A lone cysteine, at the end of a β-strand, marked the site where a nanobody met its target, the EIIB subunit of a glucose PTS transporter. Close by were two arginines, and beyond them lay a largely hydrophobic stretch of sheet.

Target sequence: MTSSVWTAPGSDVKGQSEPSGAHGSAGWSQAHSQRGHAMSKAEKIIAGLGGAGNIVEVEACITRLRTEVKDASLVNEGALKAAGAHGVLAAGTAVQVIVGPEADTLAEDIEDLL

Starting nanobody: QVQLQESGGGLVQAGGSLRLSCAASGYTSNIEFLGWYRQAPGKEREFVAAIYGEDVRAYADSVKGRFTISRDNAKNTVYLQMNSLKPEDTAVYYCAAEVRRGGRWYDYWGQGTQVTVSS

Folding the sequences together gives this model.
Amino acid sequence: MTSSVWTAPGSDVKGQSEPSGAHGSAGWSQAHSQRGHAMSKAEKIIAGLGGAGNIVEVEACITRLRTEVKDASLVNEGALKAAGAHGVLAAGTAVQVIVGPEADTLAEDIEDLL
Amino acid sequence: QVQLQESGGGLVQAGGSLRLSCAASGYTSNIEFLGWYRQAPGKEREFVAAIYGEDVRAYADSVKGRFTISRDNAKNTVYLQMNSLKPEDTAVYYCAAEVRRGGRWYDYWGQGTQVTVSS
């Protein structure tokens, strides 16, 4: 079965879940560690947005994270791209991070860390 | 509701150029984000370029410097100028819009337009 097939609007396919474990989930060596202490993609994105305290709102939109931040000067586009963002649109405190088909999962992971 | 209609796809030789258009109709006054995505056979749909507001733009690294996104608000149309095309750019190109309505965000997508780059 094709695992990461993303389809047109109304898509019900989010890609495959990452494996997880007590201290060994995916990671990037992703196949095995859920929560080793390597920073997750969600944690890196939070840091690139200026930290959890800087984030007002996060919402997934197919392949994008739509965010609102408190202080736009804390947003680091280079860090977001290093975290795997394919593109960043920042207009004042409205920041959209293009992350690909895992956007729903990332938004949930980010919300859990806020 | 918003309807998006892409045009301008076709067959082009490597090194050539195409200009895609995406015309938006319907309730377009709240469109804040317009973007292009593409999907090659057997591949996941991927981000290409987007424009937010008047002139805030983002590009995927694979197209930066070759593709330019622009917007004509009077026509409610976004364009993707694609230069120096490569066979790797072969895909169906989709236009997408984000609209805020009733306190919620909605995405709308066009039907797609095929771009084929021959070597």
């Amino acid at each position: 079965m094709t695992s990461s097939v993303w389809t047109a609007p109304g898509s019900d396919v989010k890609g495959q879940s990452e494996p997880s474990g007590a201290h060994g989930s995916a990671g990037w060596s992703q196949a095995h560690s859920q929560r080793g202490h390597a920073m997750s993609k969600a944690e890196k994105i939070i840091a690139g947005l200026g930290g959890a305290g800087n984030i007002v709102e996060v919402e997934a939109c197919i392949t994008r994270l739509r965010t609102e931040v408190k202080d736009a000067s804390l947003v680091n586009e280079g860090a977001l791209k290093a975290a795997g963002a394919h593109g960043v649109l920042a207009a004042g405190t409205a920041v959209q991070v293009i992350v690909g088909p895992e956007a729903d999962t990332l938004a949930e992971d980010i919300e859990d860390l806020l | 509701q918003v309807q998006l209609q892409e045009s301008g796809g076709g067959l082009v030789q490597a090194g050539g150029s195409l200009r895609l258009s995406c015309a938006a109709s319907g309730y377009t006054s709240n469109i804040e984000f317009l973007g292009w995505y593409r999907q090659a056979p057997g591949k996941e749909r991927e981000f290409v370029a987007a424009i937010y507001g008047e002139d805030v733009r983002a590009y995927a690294d694979s197209v930066k410097g070759r593709f330019t996104i622009s917007r004509d608000n009077a026509k409610n149309t976004v364009y993707l100028q694609m230069n120096s095309l490569k066979p790797e750019d072969t895909a169906v190109y989709y236009c997408a819009a984000e609209v805020r309505r009733g306190g919620r965000w909605y995405d709308y997508w066009g039907q797609g337009t095929q771009v084929t780059v021959s070597s």

Residues are numbered sequentially along each chain, without an antibody numbering scheme. In the starting model, the nanobody's CDR1 and CDR3 gathered around the target's C61, R64 and R66, while CDR2 covered the target's L89. Every structure and outcome here was computed, and none has been tested in the laboratory. Each mutant was made from the running best, and its changes were carried forward only if it outperformed that design.

## Mutant 1

The first mutant combined F33->R, A58->F and D107->K. The nanobody's F33, in CDR1, had rested on the target's R64 and L89, and its A58, in CDR2, on that same leucine. In CDR3, D107 had touched target C61 and I62 and formed a salt bridge with R64.

The modelled interface deteriorated sharply, leaving no reliable pose. Positive charges brought close to the target's R64 probably repelled it, although the bulky phenylalanine could also have been responsible.

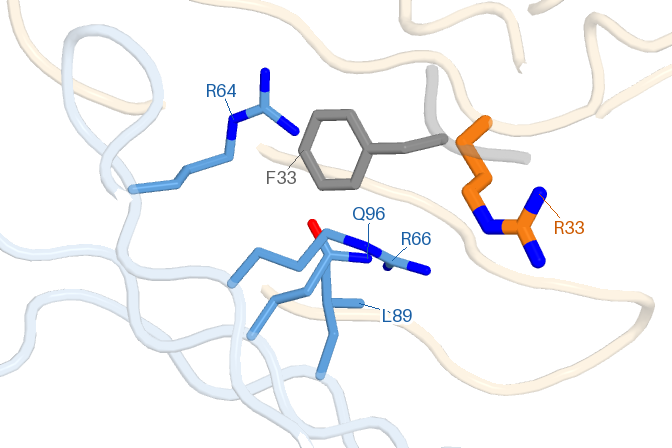
F33->R, with the old side chain in gray, the new one in orange, and target R64, R66, L89 and Q96 in blue. These views use one predicted model apiece and draw its polar contacts as dashes; some don't hold up in repeat predictions, and the text doesn't count them.

## Mutant 2

A58->G removed just the methyl group with which this CDR2 residue had touched the target's L89.

The modelled interaction got weaker, and the nanobody's placement became uncertain. Glycine offers no side chain for packing and loosens the backbone, and either effect might explain the loss.

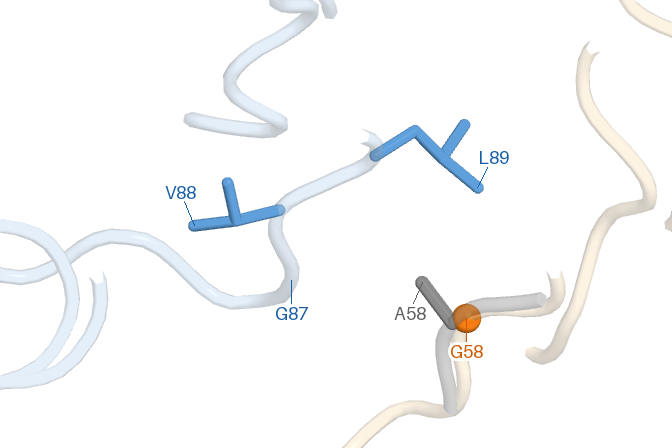
A58->G beside target G87, V88 and L89.

## Mutant 3

Y59->T in CDR2 came with W105->Q and D107->L in CDR3. The nanobody's Y59 had only grazed target H86. Its W105 had lain against target E59 and R66, hydrogen bonding to the former, and its D107 had paired with target R64 beside C61 and I62.

Together they made the modelled interface deteriorate, and no dependable contacts could be read. Giving up tryptophan's broad ring was a plausible cost, but its effect was not isolated.

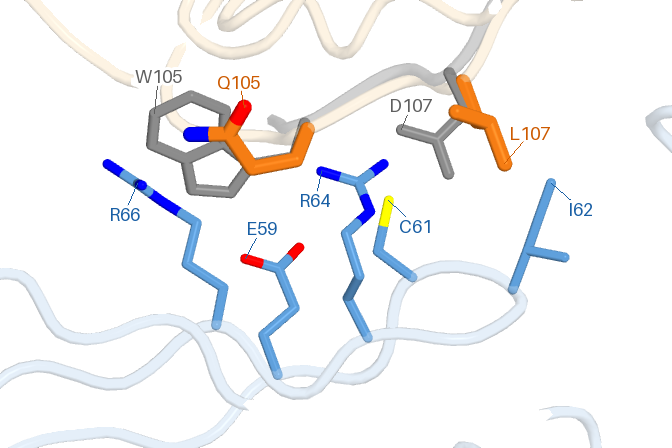
W105->Q and D107->L with target E59, C61, I62, R64 and R66.

## Mutant 4

Y52->V and V56->W moved aromatic bulk from one CDR2 position to another. Both original residues had leaned on the target's L89, and the tyrosine had also reached target A91.

A much weaker modelled interaction resulted, with no settled pose. Both replacements were hydrophobic, which suggested that this patch cared about shape as well as oiliness.

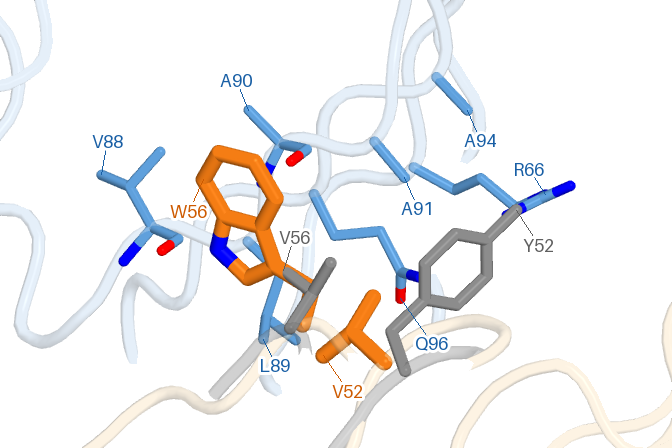
Y52->V and V56->W near target V88, L89, A90, A91 and Q96.

## Mutant 5

A58->Y put a large aromatic ring where the nanobody's alanine had met the target's L89.

The modelled interface deteriorated badly, and the complex could not be placed with confidence. The alanine probably sat too close to the target's strand to leave room for a ring. Since glycine had also fared poorly, the position seemed to accept only a narrow range of sizes.

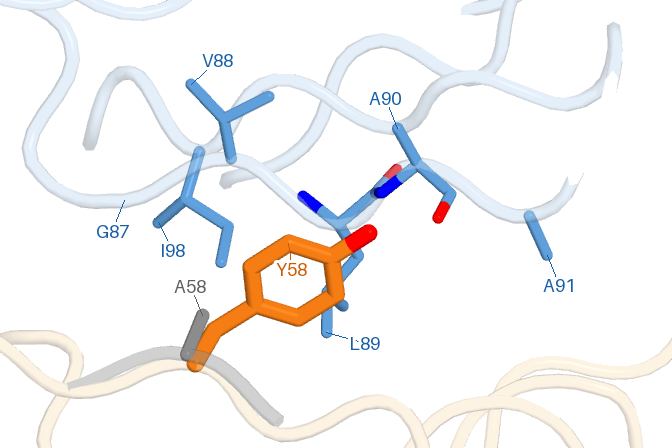
A58->Y against target G87 through A91 and I98.

## Mutant 6

F33->W enlarged the CDR1 ring that had rested on target R64 and L89, while V56->M lengthened a CDR2 side chain touching the same leucine.

This pair weakened the modelled interaction and left the pose in doubt. Larger side chains bury more surface only where there is space, and either of these may have crowded the interface.

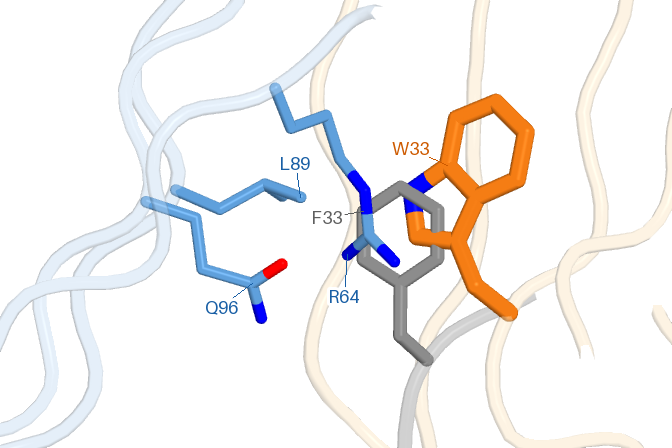
F33->W with target R64, L89 and Q96.

## Mutant 7

R57->P replaced a CDR2 residue that had brushed target V88 and L89. Alongside it, E98->D shortened the CDR3 acid that had formed salt bridges with target R64 and R66.

The modelled interaction became far weaker, with no trustworthy arrangement of the chains. Aspartate keeps the charge but may have fallen short of the arginines. Proline, which restricts the backbone and lacks an amide hydrogen, may equally have distorted CDR2.

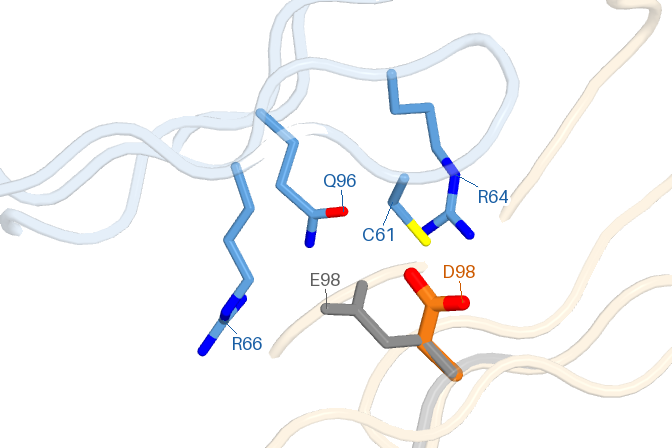
E98->D among target C61, R64, R66 and Q96.

## Mutant 8

Next came F33->M, R57->Y and A58->V. The nanobody's F33 had contacted target R64 and L89, its R57 had skimmed target V88 and L89, and its A58 had sat against that leucine.

The modelled interface deteriorated greatly, and the new contacts were too uncertain to interpret. Crowding by the branched valine would agree with the tyrosine result at position 58, though the other changes could have contributed.

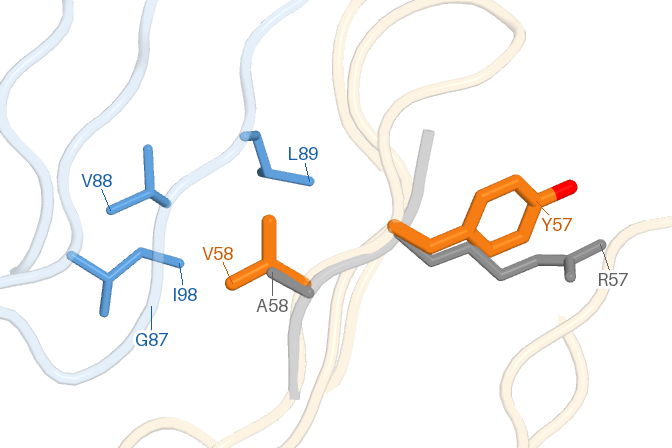
A58->V and R57->Y beside target G87, V88, L89 and I98.

## Mutant 9

With the starting nanobody still the running best, F33->T put a small polar side chain in place of the CDR1 ring lying on target R64 and L89.

The modelled interface improved, and this mutant became the running best. The threonine gave up the leucine contact, kept packing against target R64, and made hydrogen bonds to R64 and Q96. A smaller side chain probably fitted more easily beside the arginine, and the hydroxyl may have added to the benefit.

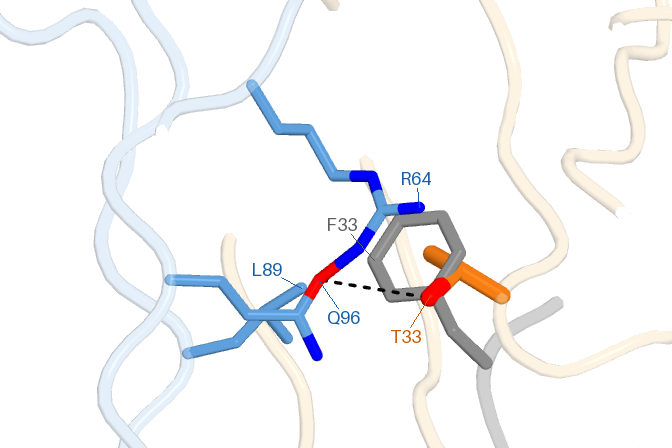
F33->T with target R64, L89 and Q96.

## Mutant 10

E32->D in CDR1 was combined with A50->Y and Y52->M in CDR2. The nanobody's E32 had formed a salt bridge with target R66, its A50 had scarcely reached target L89 and I98, and its Y52 had covered target L89 and A91.

The modelled interaction weakened severely, and no clear pose emerged. One possibility was that the gap above position 50 was too shallow for tyrosine, but the three effects could not be separated.

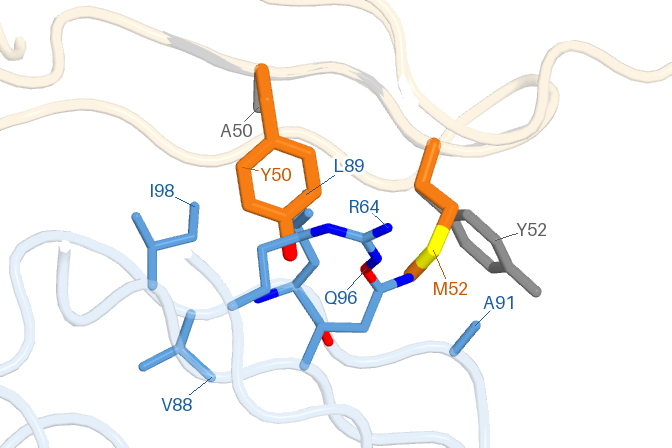
A50->Y and Y52->M near target R64, L89, A91, Q96 and I98.

## Mutant 11

A58->G returned, now in the design carrying T33, where the alanine had nestled against target G87 as well as L89.

This time the modelled interface deteriorated steeply, again without a reliable pose. The same single change had now lost in two backgrounds, supporting the idea that alanine supplied a close fit, a steadier backbone, or both.

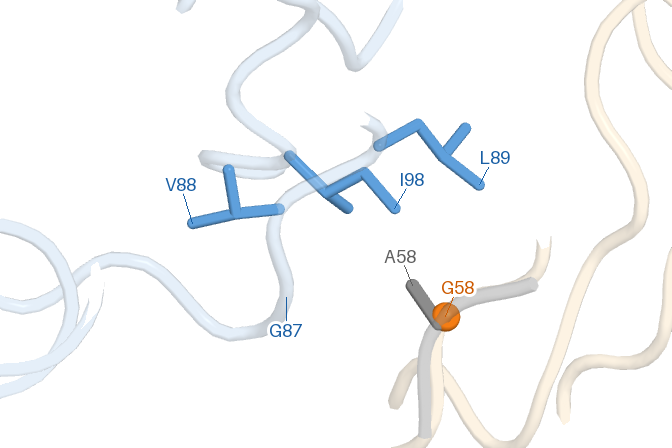
A58->G with target G87, V88, L89 and I98.

## Mutant 12

This mutant carried Y52->T, E98->Y and W105->Q. In the running best, Y52 had lain on target L89 and A91. The nanobody's E98 had touched target C61, hydrogen bonded to T63 and formed a salt bridge with R64. Its W105 had covered target E59, C61 and R66, with a hydrogen bond to E59.

The modelled interaction got weaker. The new T52 kept only target L89, while Q105 preserved most of the tryptophan's contacts. Y98 rested on target R64 but lost the salt bridge and hydrogen bond. Elsewhere, the nanobody's T33 stopped packing against that arginine, and its R100 and D107 gained salt bridges to target E57 and R64, respectively. These gains apparently fell short, perhaps because an acid was especially well placed at position 98.

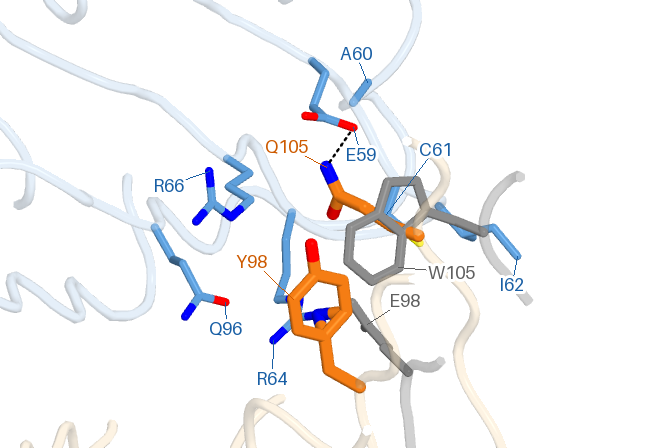
W105->Q and E98->Y with target E59, C61, I62, R64 and R66.

## Mutant 13

Y59->R altered a CDR2 residue whose backbone had hydrogen bonded to target K81, and R100->Q neutralized a CDR3 arginine that had paired with target E59.

The result was a far weaker modelled interaction and an unresolved pose. Glutamine could not preserve the salt bridge, a likely cost. The role of position 59 was less clear, since its backbone contact did not require any particular side chain.

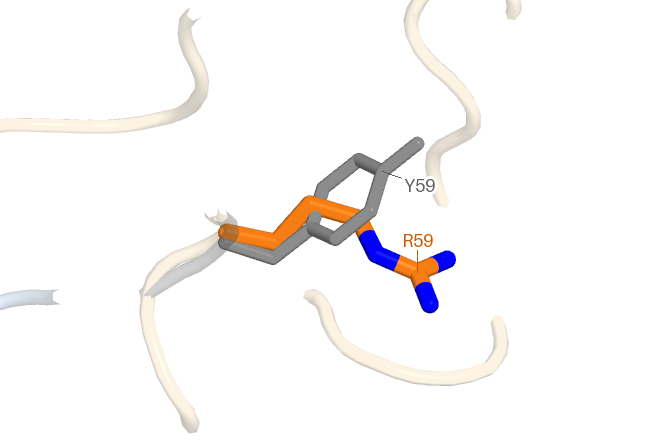
Y59->R on the nanobody, with no target residue near enough to be drawn.

## Mutant 14

T33->L and L34->N in CDR1 accompanied A58->G. The threonine had hydrogen bonded to target R64 and Q96, the nanobody's L34 had made no consistent target contact, and the alanine had touched target G87 and L89.

The modelled interface deteriorated heavily, leaving no credible pose. Glycine at position 58 had done comparable damage alone, so this result said little about either CDR1 change.

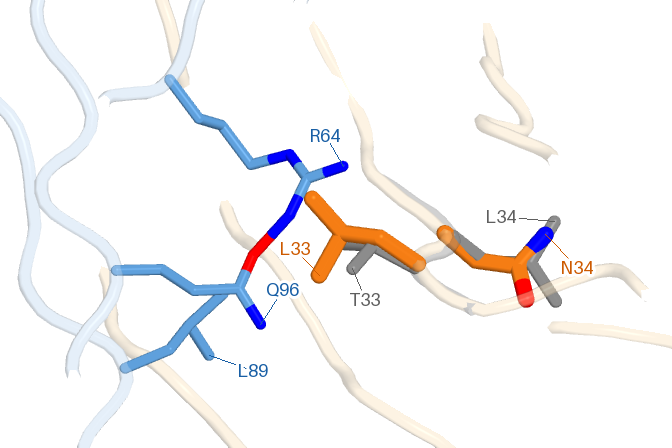
T33->L and L34->N near target R64, L89 and Q96.

## Mutant 15

Y52->D, on its own, put a short acid in place of the CDR2 ring that had covered target L89 and A91.

The modelled interaction got much weaker, and the nanobody had no well-defined position. In this background, the ring may have supplied packing that its neighbours could not replace, while a carboxylate is costly to bury without a polar partner.

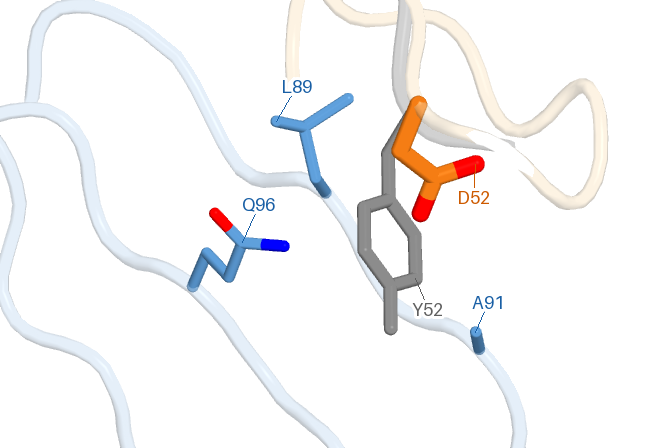
Y52->D beside target L89, A91 and Q96.

## Mutant 16

V56->N, Y59->F and E98->S were made together. The valine had rested on target L89 and A91, and the tyrosine's backbone had bonded to target K81. The glutamate had engaged target C61 and T63 and paired with R64.

A large deterioration of the modelled interface followed, with no dependable pose to inspect. Removing the arginine's charge partner and placing a polar amide on the hydrophobic patch were both plausible causes.

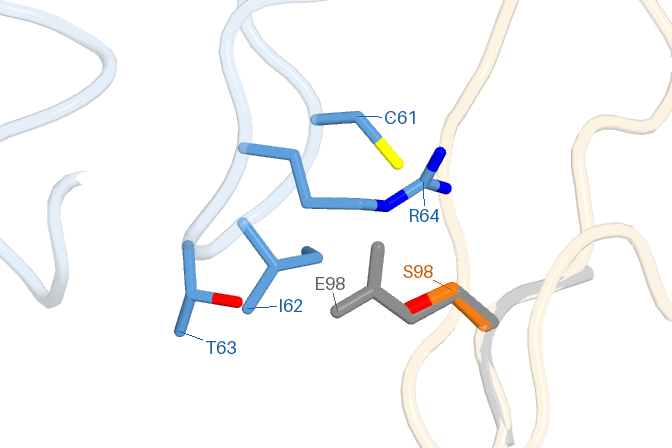
E98->S with target C61, I62, T63 and R64.

## Mutant 17

E32->D and T33->L changed adjacent CDR1 residues. The glutamate had formed a salt bridge with target R66, while the threonine had packed against target R64 and hydrogen bonded to it and to Q96.

The modelled interaction got stronger, and both changes entered the running best. The nanobody's D32 now paired with both target arginines, R64 and R66. Its L33 kept the packing on R64 without the hydrogen bonds, and its Y52 gained contact with target Q96. Better charge pairing may have outweighed the lost bonds, though neither change was tested alone. Each had earlier appeared in a losing mutant, so discarding a combination had not ruled out its parts.

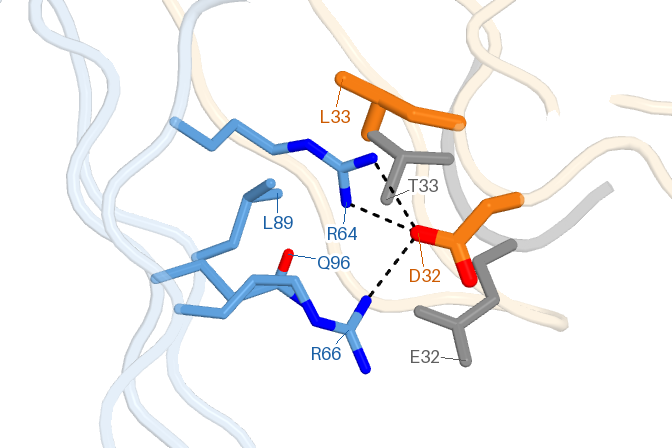
T33->L and E32->D with target R64, R66, L89 and Q96.

## Mutant 18

Y52->D and R57->T in CDR2 were joined by D107->M in CDR3. In the running best, the tyrosine had lain against target L89 and Q96, the arginine had grazed target V88 and L89, and the aspartate had touched only target I62.

The modelled interface improved, and all three changes were kept. The nanobody's D52 still touched target L89 and now hydrogen bonded to Q96, while its T57 remained peripheral. M107 spread over target I62 and T63. The nanobody's L33 also reached target L89, and its V56 gained target A90 and A91.

This extra hydrophobic cover may explain why Y52->D was tolerated here after losing alone. Methionine plausibly suited a position whose acid no longer formed a salt bridge, but no single change could be credited.

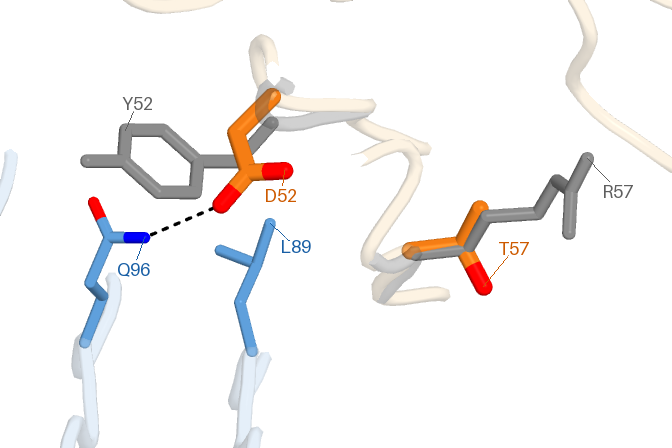
Y52->D and R57->T beside target L89 and Q96.

## What the predictions favored

Mutant 18 was the best design overall, with a far stronger modelled interaction than the start. Its net changes were E32->D, F33->L, Y52->D, R57->T and D107->M.

Final nanobody: QVQLQESGGGLVQAGGSLRLSCAASGYTSNIDLLGWYRQAPGKEREFVAAIDGEDVTAYADSVKGRFTISRDNAKNTVYLQMNSLKPEDTAVYYCAAEVRRGGRWYMYWGQGTQVTVSS

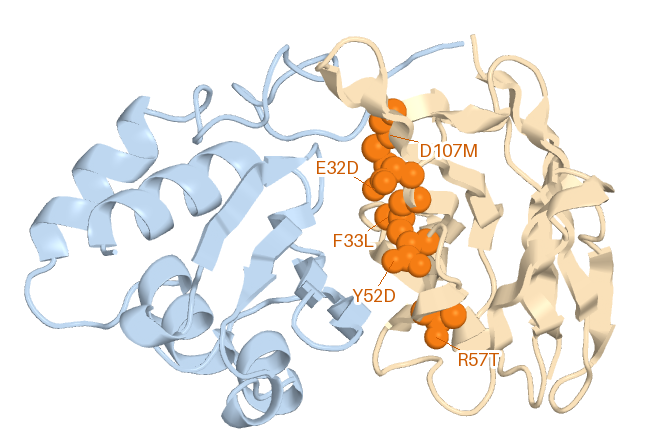
The final complex, with the target in pale blue, the nanobody in pale orange, and side chains that differ from the start as orange spheres.

The predictions favored acids facing the target's R64 and R66, supplied by the nanobody's D32 and E98, with threonine or leucine in place of a ring at position 33. Around the target's C61, I62 and T63, the best design used broad or flexible nonpolar side chains, W105 and M107. The tryptophan and the nanobody's R100 also gave target E59 polar partners. The unchanged framework completed the interface, with F47 on target H86 and I98, D61 paired with target K81, and W109 on target W6.

Over the target's L89, the predictions favored compact hydrophobic residues: the nanobody's L33, V56 and especially A58, where both glycine and tyrosine lost as single changes. Aspartate at position 52 was accepted only alongside other changes, in a model where it reached target Q96 and its neighbours covered the leucine. The features to avoid, inferred mostly from combined changes, were positive charge near the target's arginines, loss of the glutamate at position 98, and extra bulk where CDR2 lay against the sheet.